User: The target is an oxidoreductase molybdopterin binding domain-containing protein from Pseudonocardiaceae.

Target sequence: MSSFAGIPTQRTPLSEDQVLVTGDINHEWVFRTSHLDAHARDPVNVQYRTTRVREVHQVQGVPLHDVLGRVGLRTSEGSKMDELSFVVVASSTDGYRVLLSWAEVDPEFGACSALLATRYNGRLLTRPTLVTPRDGRASRYVRDVARLEITRFGVGRS

Starting minibinder: HVITPRDEFQSKSRRERYRFFLKFARGAAHGAGRSLASLSRAELRRLWRRFLEFAQDPSFEVRQ

Folding the sequences together gives this model.
């Protein structure tokens, strides 16, 4: 069996518009981009620099913390605020990946305002794009997100 | 045994559901350039309804 880079070979293949939420969580979730789009917030503008050009784009989507708020983290009984030991890895179909801490995403902590964009300049995307509007660079933008993995980071990892 | 998004949401404690809502509402306010504290009661009520539609949307499939 073979698969594209960034898609696990041991799992049922995703359709081209699905996103898997997995990891150290109570239940795995799957959603389609068009269904996520039904919950998109008002459009926002993002700006970032390419080599010599500043680009401005209008994006719509759902805050990453909203998408992840439905998961139940498998926290450790013996650790206060154990959710602060979790990380989120967003993976593209092409293998590009970005890591965020759970706390960075949480609006009660880092409030990074990361967004899963479903529309880019009005056009519905096949897969969402991770957008980080507060970043000075677009390096954490992840196109064609297929997987969001939430895992506990630390010693004694199972 | 099949767990729907509604069942999963309702299995959360009342405190967990409220924390989820407050984060949802804070994000909505931030997207409009406002603080959570600036939202009117009517705005919060509207956001609560939208939140419930999101949190219980059957299109978010629980996968085994």
């Amino acid at each position: 069996m073979s698969s594209f880079a960034g898609i696990p070979t041991q799992r049922t293949p995703l359709s081209e518009d699905q996103v898997l939420v997995t990891g150290d969580i109570n239940h795995e979730w799957v959603f389609r981009t068009s269904h996520l789009d039904a919950h998109a917030r008002d459009p926002v503008n993002v700006q970032y620099r390419t080599t010599r050009v500043r680009e401005v784009h209008q994006v719509q989507g759902v805050p990453l913390h909203d998408v992840l708020g439905r998961v139940g983290l498998r926290t450790s009984e013996g650790s206060k605020m154990d959710e602060l030991s979790f990380v989120v890895v967003a993976s593209s179909t092409d293998g590009y990946r970005v890591l965020l801490s759970w706390a960075e995403v949480d609006p009660e902590f880092g409030a990074c305002s990361a967004l899963l964009a479903t529309r880019y300049n009005g056009r519905l995307l096949t897969r969402p794009t991770l957008v980080t509007p507060r970043d000075g660079r677009a390096s954490r933008y992840v196109r064609d997100v297929a997987r969001l993995e939430i895992t506990r980071f630390g010693v004694g990892r199972s | 045994h099949v767990i729907t998004p509604r069942d999963e949401f309702q299995s959360k404690s009342r405190r967990e559901r409220y924390r989820f809502f407050l984060k949802f509402a804070r994000g909505a306010a931030h997207g409009a350039g406002r603080s959570l504290a600036s939202l009117s009661r009517a705005e919060l009520r509207r956001l609560w309804r939208r939140f419930l539609e999101f949190a219980q949307d059957p299109s978010f499939e629980v996968r085994q």

The structures here are modelled, and every effect on binding is a prediction drawn from them, not a measurement.

What does K23Y/E61I do to the binder?

Expert: It is predicted to impair binding severely. Binder K23 forms a salt bridge with target D106 and lies against P107 and E108, while binder E61 shares a backbone hydrogen bond with target V30. The variant cannot be placed reliably. Losing a positive charge beside an acidic loop is a plausible cause, though the two substitutions are not separated.

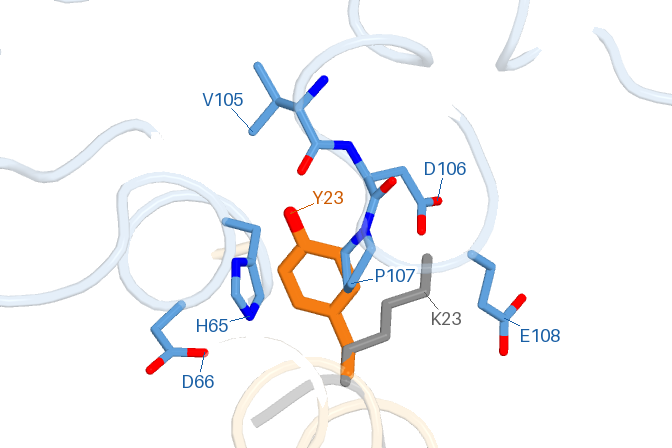
K23Y on the parent's pose near target D106, P107 and E108, with the old side chain gray, the new one orange and target residues blue. In every panel, a dashed line is a polar contact in that particular model; the text follows the consensus of the predictions, so the two can differ.

User: How about F54P/F60L?

Expert: This comes out far behind in the prediction, with no dependable binding mode. Binder F54 contacts target H39, V62, D66 and R70, and binder F60 nestles among target W29, F31, L36, H39 and R70. Both rings disappear, and proline may also distort the binder's third helix.

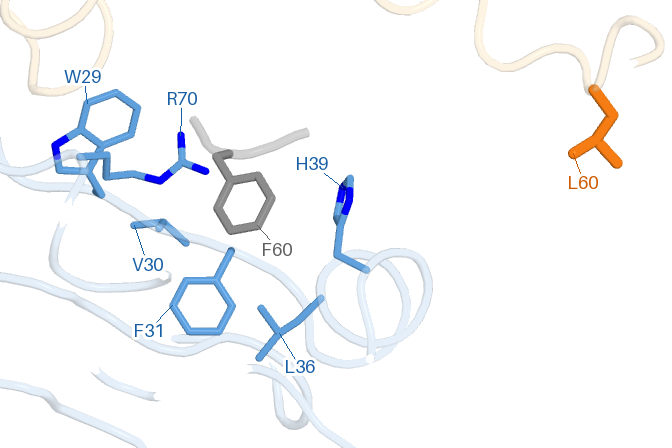
F60L on the parent's pose, among target W29, F31, L36 and H39.

User: And P5S?

Expert: It is predicted to destabilize the complex greatly. P5, in the binder's first helix, rests on target W29, whereas the serine variant has no clear placement. A small polar side chain is probably a poor partner for that indole ring.

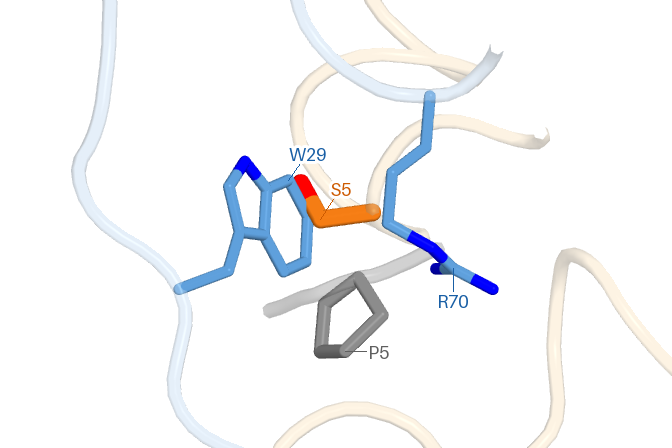
P5S on the parent's pose, beside target W29 and R70.

User: What happens with F60Y?

Expert: The substitution is predicted to be very harmful. It only adds a hydroxyl to this binder loop residue, yet the docking becomes uncertain. The largely nonpolar site around target F31 and L36 may lack room or a hydrogen bonding partner for it.

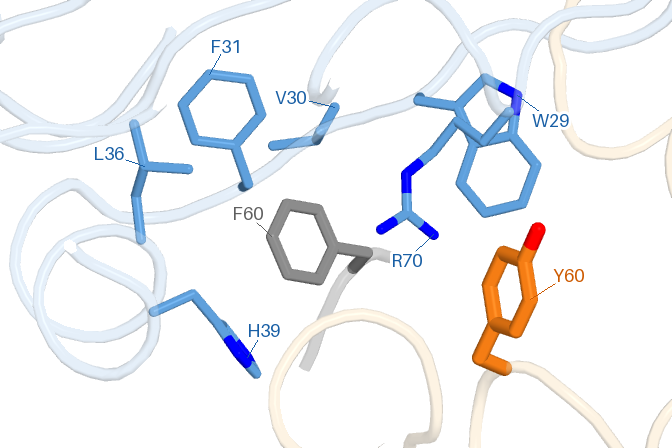
F60Y on the parent's pose, with target F31, L36, H39 and R70.

User: What about P5A/F20V?

Expert: The modelled interface improves, and this variant becomes the parent. Binder A5 only grazes target W29 and R70. In the second helix, F20 lies against target G69 and R70, while its valine replacement just brushes G69. Elsewhere, binder S59 gains a hydrogen bond to target H35 and binder F60 shifts from target W29 toward H35, although binder R19 loses its salt bridge to target E83. Smaller side chains may let the binder settle differently, but neither substitution can take the credit alone.

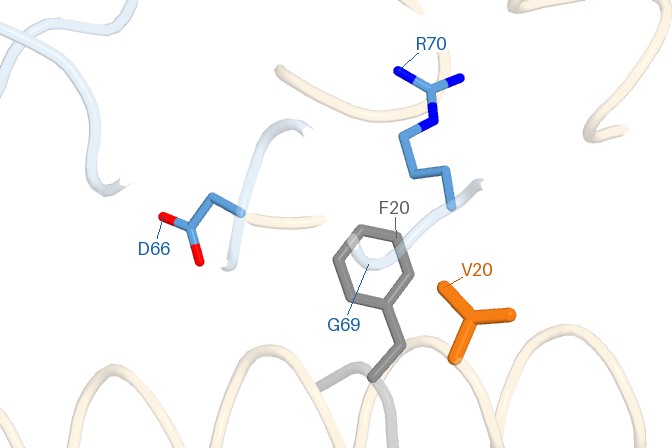
F20V beside target D66, G69 and R70.

User: How does Q64F fare?

Expert: It comes out well behind the new parent in the prediction. The binder's terminal Q64 leans on target H27, and phenylalanine leaves no trustworthy pose. A bulky nonpolar ring may be ill suited to this chain end.

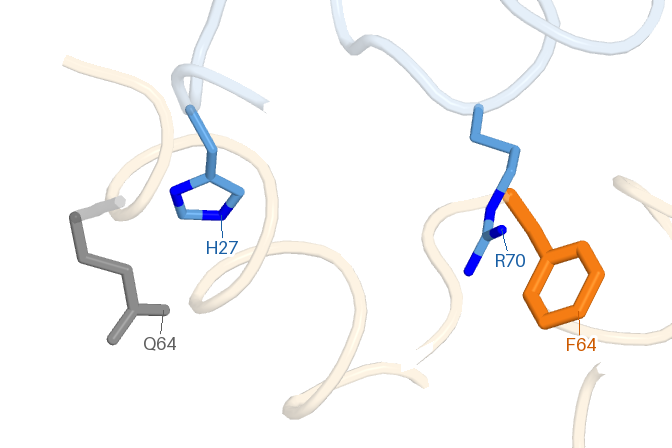
Q64F on the parent's pose, near target H27 and R70.

User: The next step is H30R/F54L. What follows?

Expert: Binding is predicted to be badly impaired, and the binder's position is unresolved. In the parent, binder H30 hydrogen bonds to the backbone of target A111, and binder F54 sits against target H39 and D66. Arginine may overreach the first site, or leucine may underfill the second.

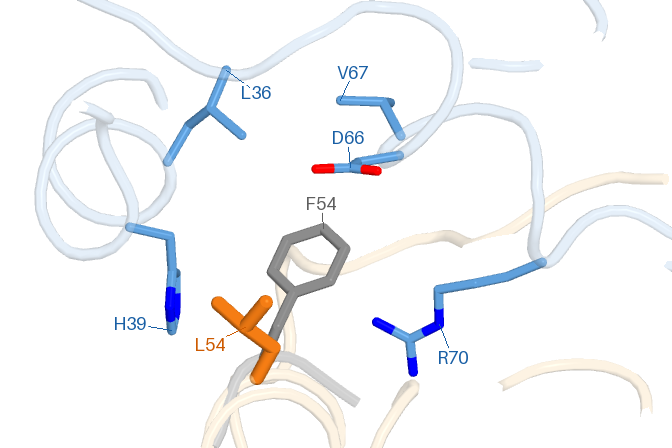
F54L on the parent's pose, among target H39, D66, V67 and R70.

User: And H1L/R63T?

Expert: The pair is predicted to be highly harmful, giving no reliable arrangement. Binder H1 scarcely reaches target Q10, but binder R63 hydrogen bonds to the backbones of target T12 and E28 and lies across E28 and V30. Shortening R63 is the likelier cause, though this step does not isolate it.

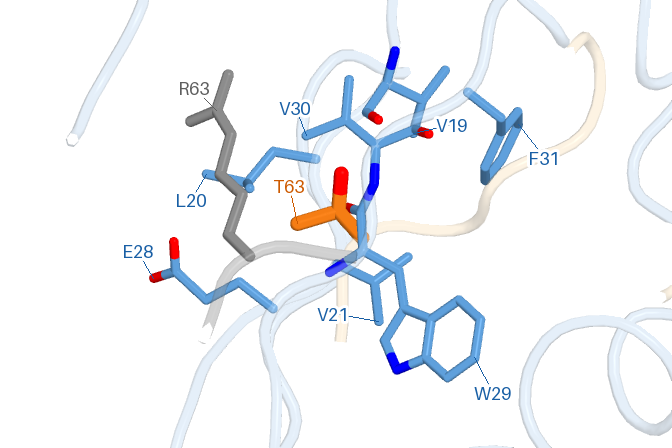
R63T on the parent's pose, near target L20, E28 and V30.

User: What does E8V do?

Expert: On this parent, it is predicted to destabilize the complex sharply. Binder E8 lies against target W29, and the valine variant has no settled placement. That contact alone does not explain the loss.

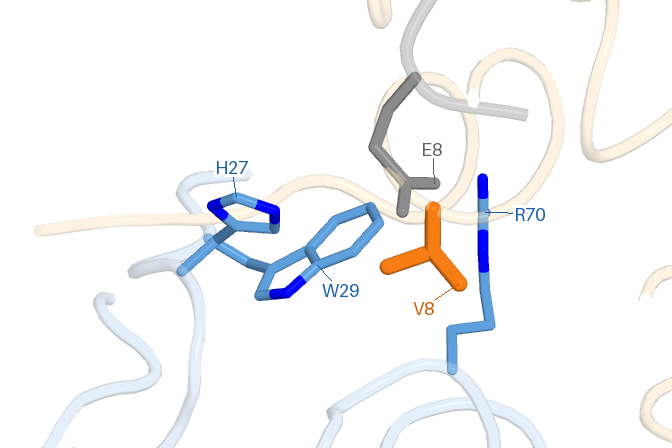
E8V on the parent's pose, with target H27, W29 and R70.

User: What about A5V?

Expert: It falls far behind in the prediction. Binder A5 lightly touches target W29 and R70, and with valine the binding mode becomes unclear. Branching close to the backbone may crowd this spot or suit the helix less well.

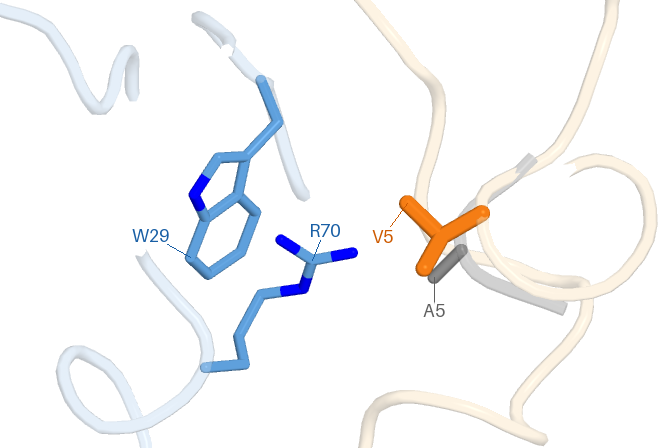
A5V next to target W29 and R70.

User: How does R63Q compare with the parent?

Expert: It is predicted to impair binding heavily, leaving no credible pose. Glutamine could in principle keep the backbone pairing with target E28, so the result suggests that arginine's side chain matters, perhaps through its charge or its reach to the backbone of target T12.

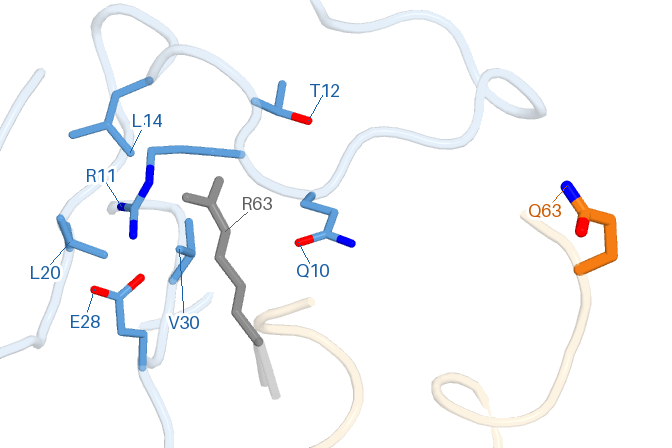
R63Q on the parent's pose, among target R11, T12, E28 and V30.

User: And E53A?

Expert: This is predicted to be helpful, and it is carried forward. Binder position 53, in the third helix, only skims target H39 before and after, and binder R63 loses its packing against target E28. The contacts do not explain the gain, though alanine's preference for helices might contribute.

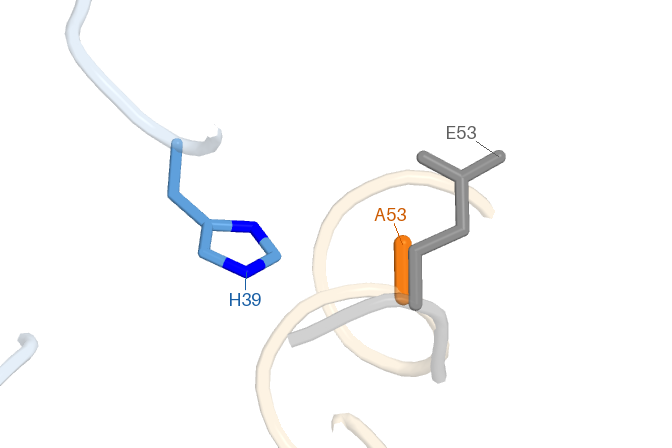
E53A beside target H39.

User: What comes of V20E/A55Q?

Expert: The modelled interface deteriorates markedly. Binder E20 still grazes target G69 but no longer R70. Binder A55 makes a backbone hydrogen bond to target R70, which Q55 hardly reaches. That arginine instead engages binder F54 and F60, and F60 leaves target H35. Either substitution could be responsible.

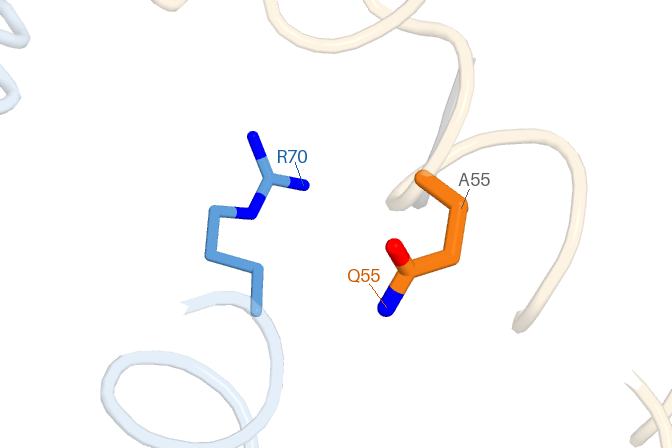
A55Q beside target R70.

User: How about S59D?

Expert: It is predicted to be strongly harmful. Binder S59 hydrogen bonds to target H35 and rests against it. Aspartate stays in contact but makes its hydrogen bond through the backbone, so a small neutral hydroxyl seems to fit here better than a carboxylate.

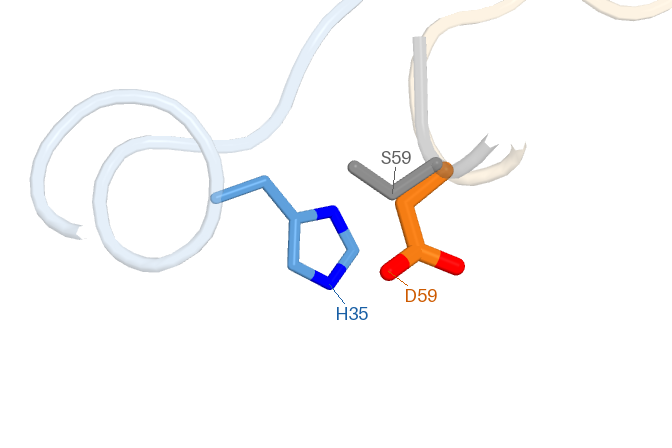
S59D next to target H35.

User: What does E8V do on the current parent?

Expert: Here it comes out ahead in the prediction and is kept. Binder E8 contacts target W29 and forms a salt bridge with R70, whereas V8 lies against both target H27 and W29. Target R70 now packs with binder F54 and F60, its hydrogen bond moving from the backbone of A55 to that of F54, while binder S59 loses its hydrogen bond to target H35. Valine plausibly suits the two aromatic rings, but only in context: this parent differs from the earlier one by E53A alone, and the contacts do not show why that reverses the outcome.

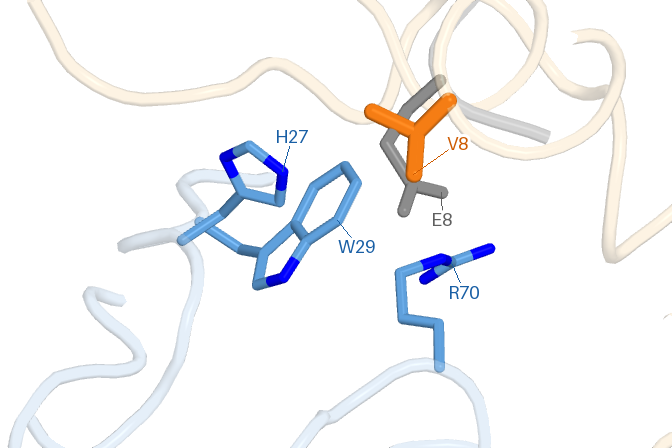
E8V with target H27, W29 and R70.

User: And Q64W?

Expert: It is predicted to destabilize the complex severely. Binder Q64 now only brushes target R11, yet tryptophan leaves the docking in doubt. As with phenylalanine, added aromatic bulk seems a likelier problem than any lost contact.

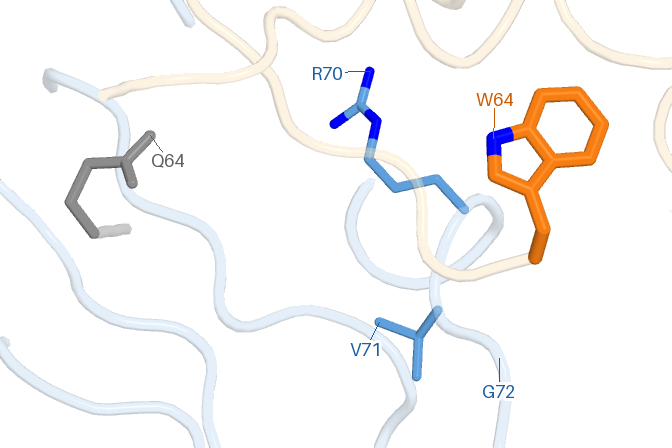
Q64W on the parent's pose, near target R70, V71 and G72.

User: What is the effect of G27V/F54S?

Expert: This step is predicted to be very harmful, with no convincing placement. Binder G27 passes close to target H65 and P107, where valine may not fit. Serine also removes the ring that binder F54 sets against target H39, D66, V67 and R70. Both could contribute.

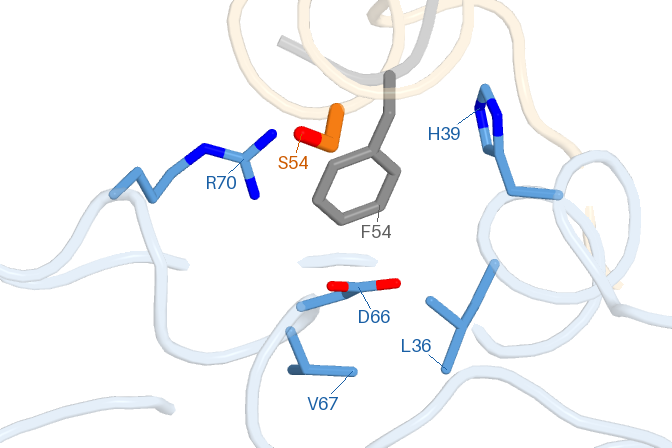
F54S on the parent's pose, among target H39, D66, V67 and R70.

User: What about F54K?

Expert: Lysine comes out far behind in the prediction and yields no reliable pose. Although target D66 offers a nearby negative charge, a flexible charged chain apparently cannot replace the ring's packing against target H39 and V67.

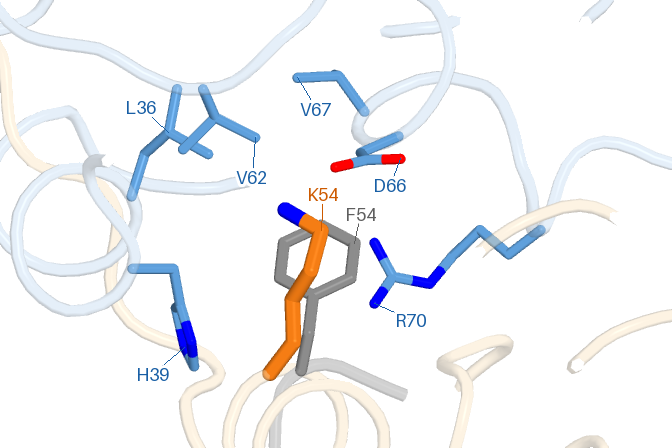
F54K on the parent's pose, with target H39, D66, V67 and R70.

User: And V8S?

Expert: The modelled interface deteriorates greatly. Serine keeps the binder's contact with target W29 but loses H27, and a new contact between binder F54 and target V62 does not compensate. Serine probably offers too little nonpolar surface to span both rings.

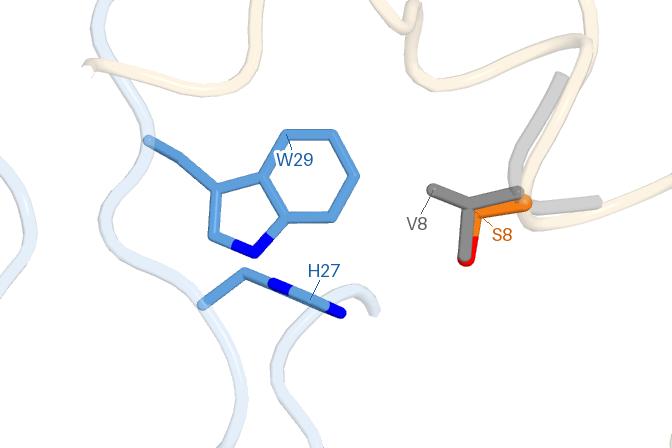
V8S beside target H27 and W29.

User: Which design ranks highest overall?

Expert: The parent carrying P5A/E8V/F20V/E53A, which comes out far ahead of the start in the prediction and has a confidently modelled interface.

Its sequence: HVITARDVFQSKSRRERYRVFLKFARGAAHGAGRSLASLSRAELRRLWRRFLAFAQDPSFEVRQ

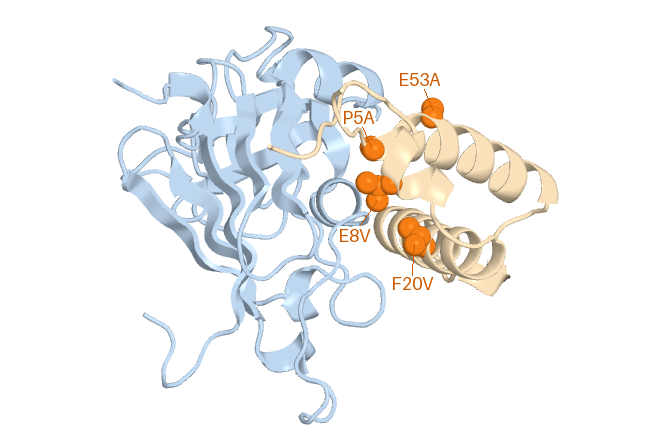
The whole final complex, with the target pale blue, the binder pale orange and side chains that differ from the start as orange spheres.

User: What does this target want from a binder?

Expert: The predictions favor phenylalanine at binder positions 54 and 60, both against target H39 and R70, with the first also reaching D66 and V67 and the second F31 and L36. They favor a tail whose backbone at 61 and 63 pairs with target V30 and E28, with arginine at 63 and serine at 59.

Facing target W29, the preferred binder residues are alanine at 5, assessed together with valine at 20, and valine at 8, provided 53 is alanine. Binder K23 and H30 keep polar contacts with target D106 and A111, though neither is varied alone.

The predictions argue against tyrosine at binder position 60, lysine at 54, aspartate at 59, shorter side chains at 63, large aromatics at 64, serine or valine at 5, and serine at 8.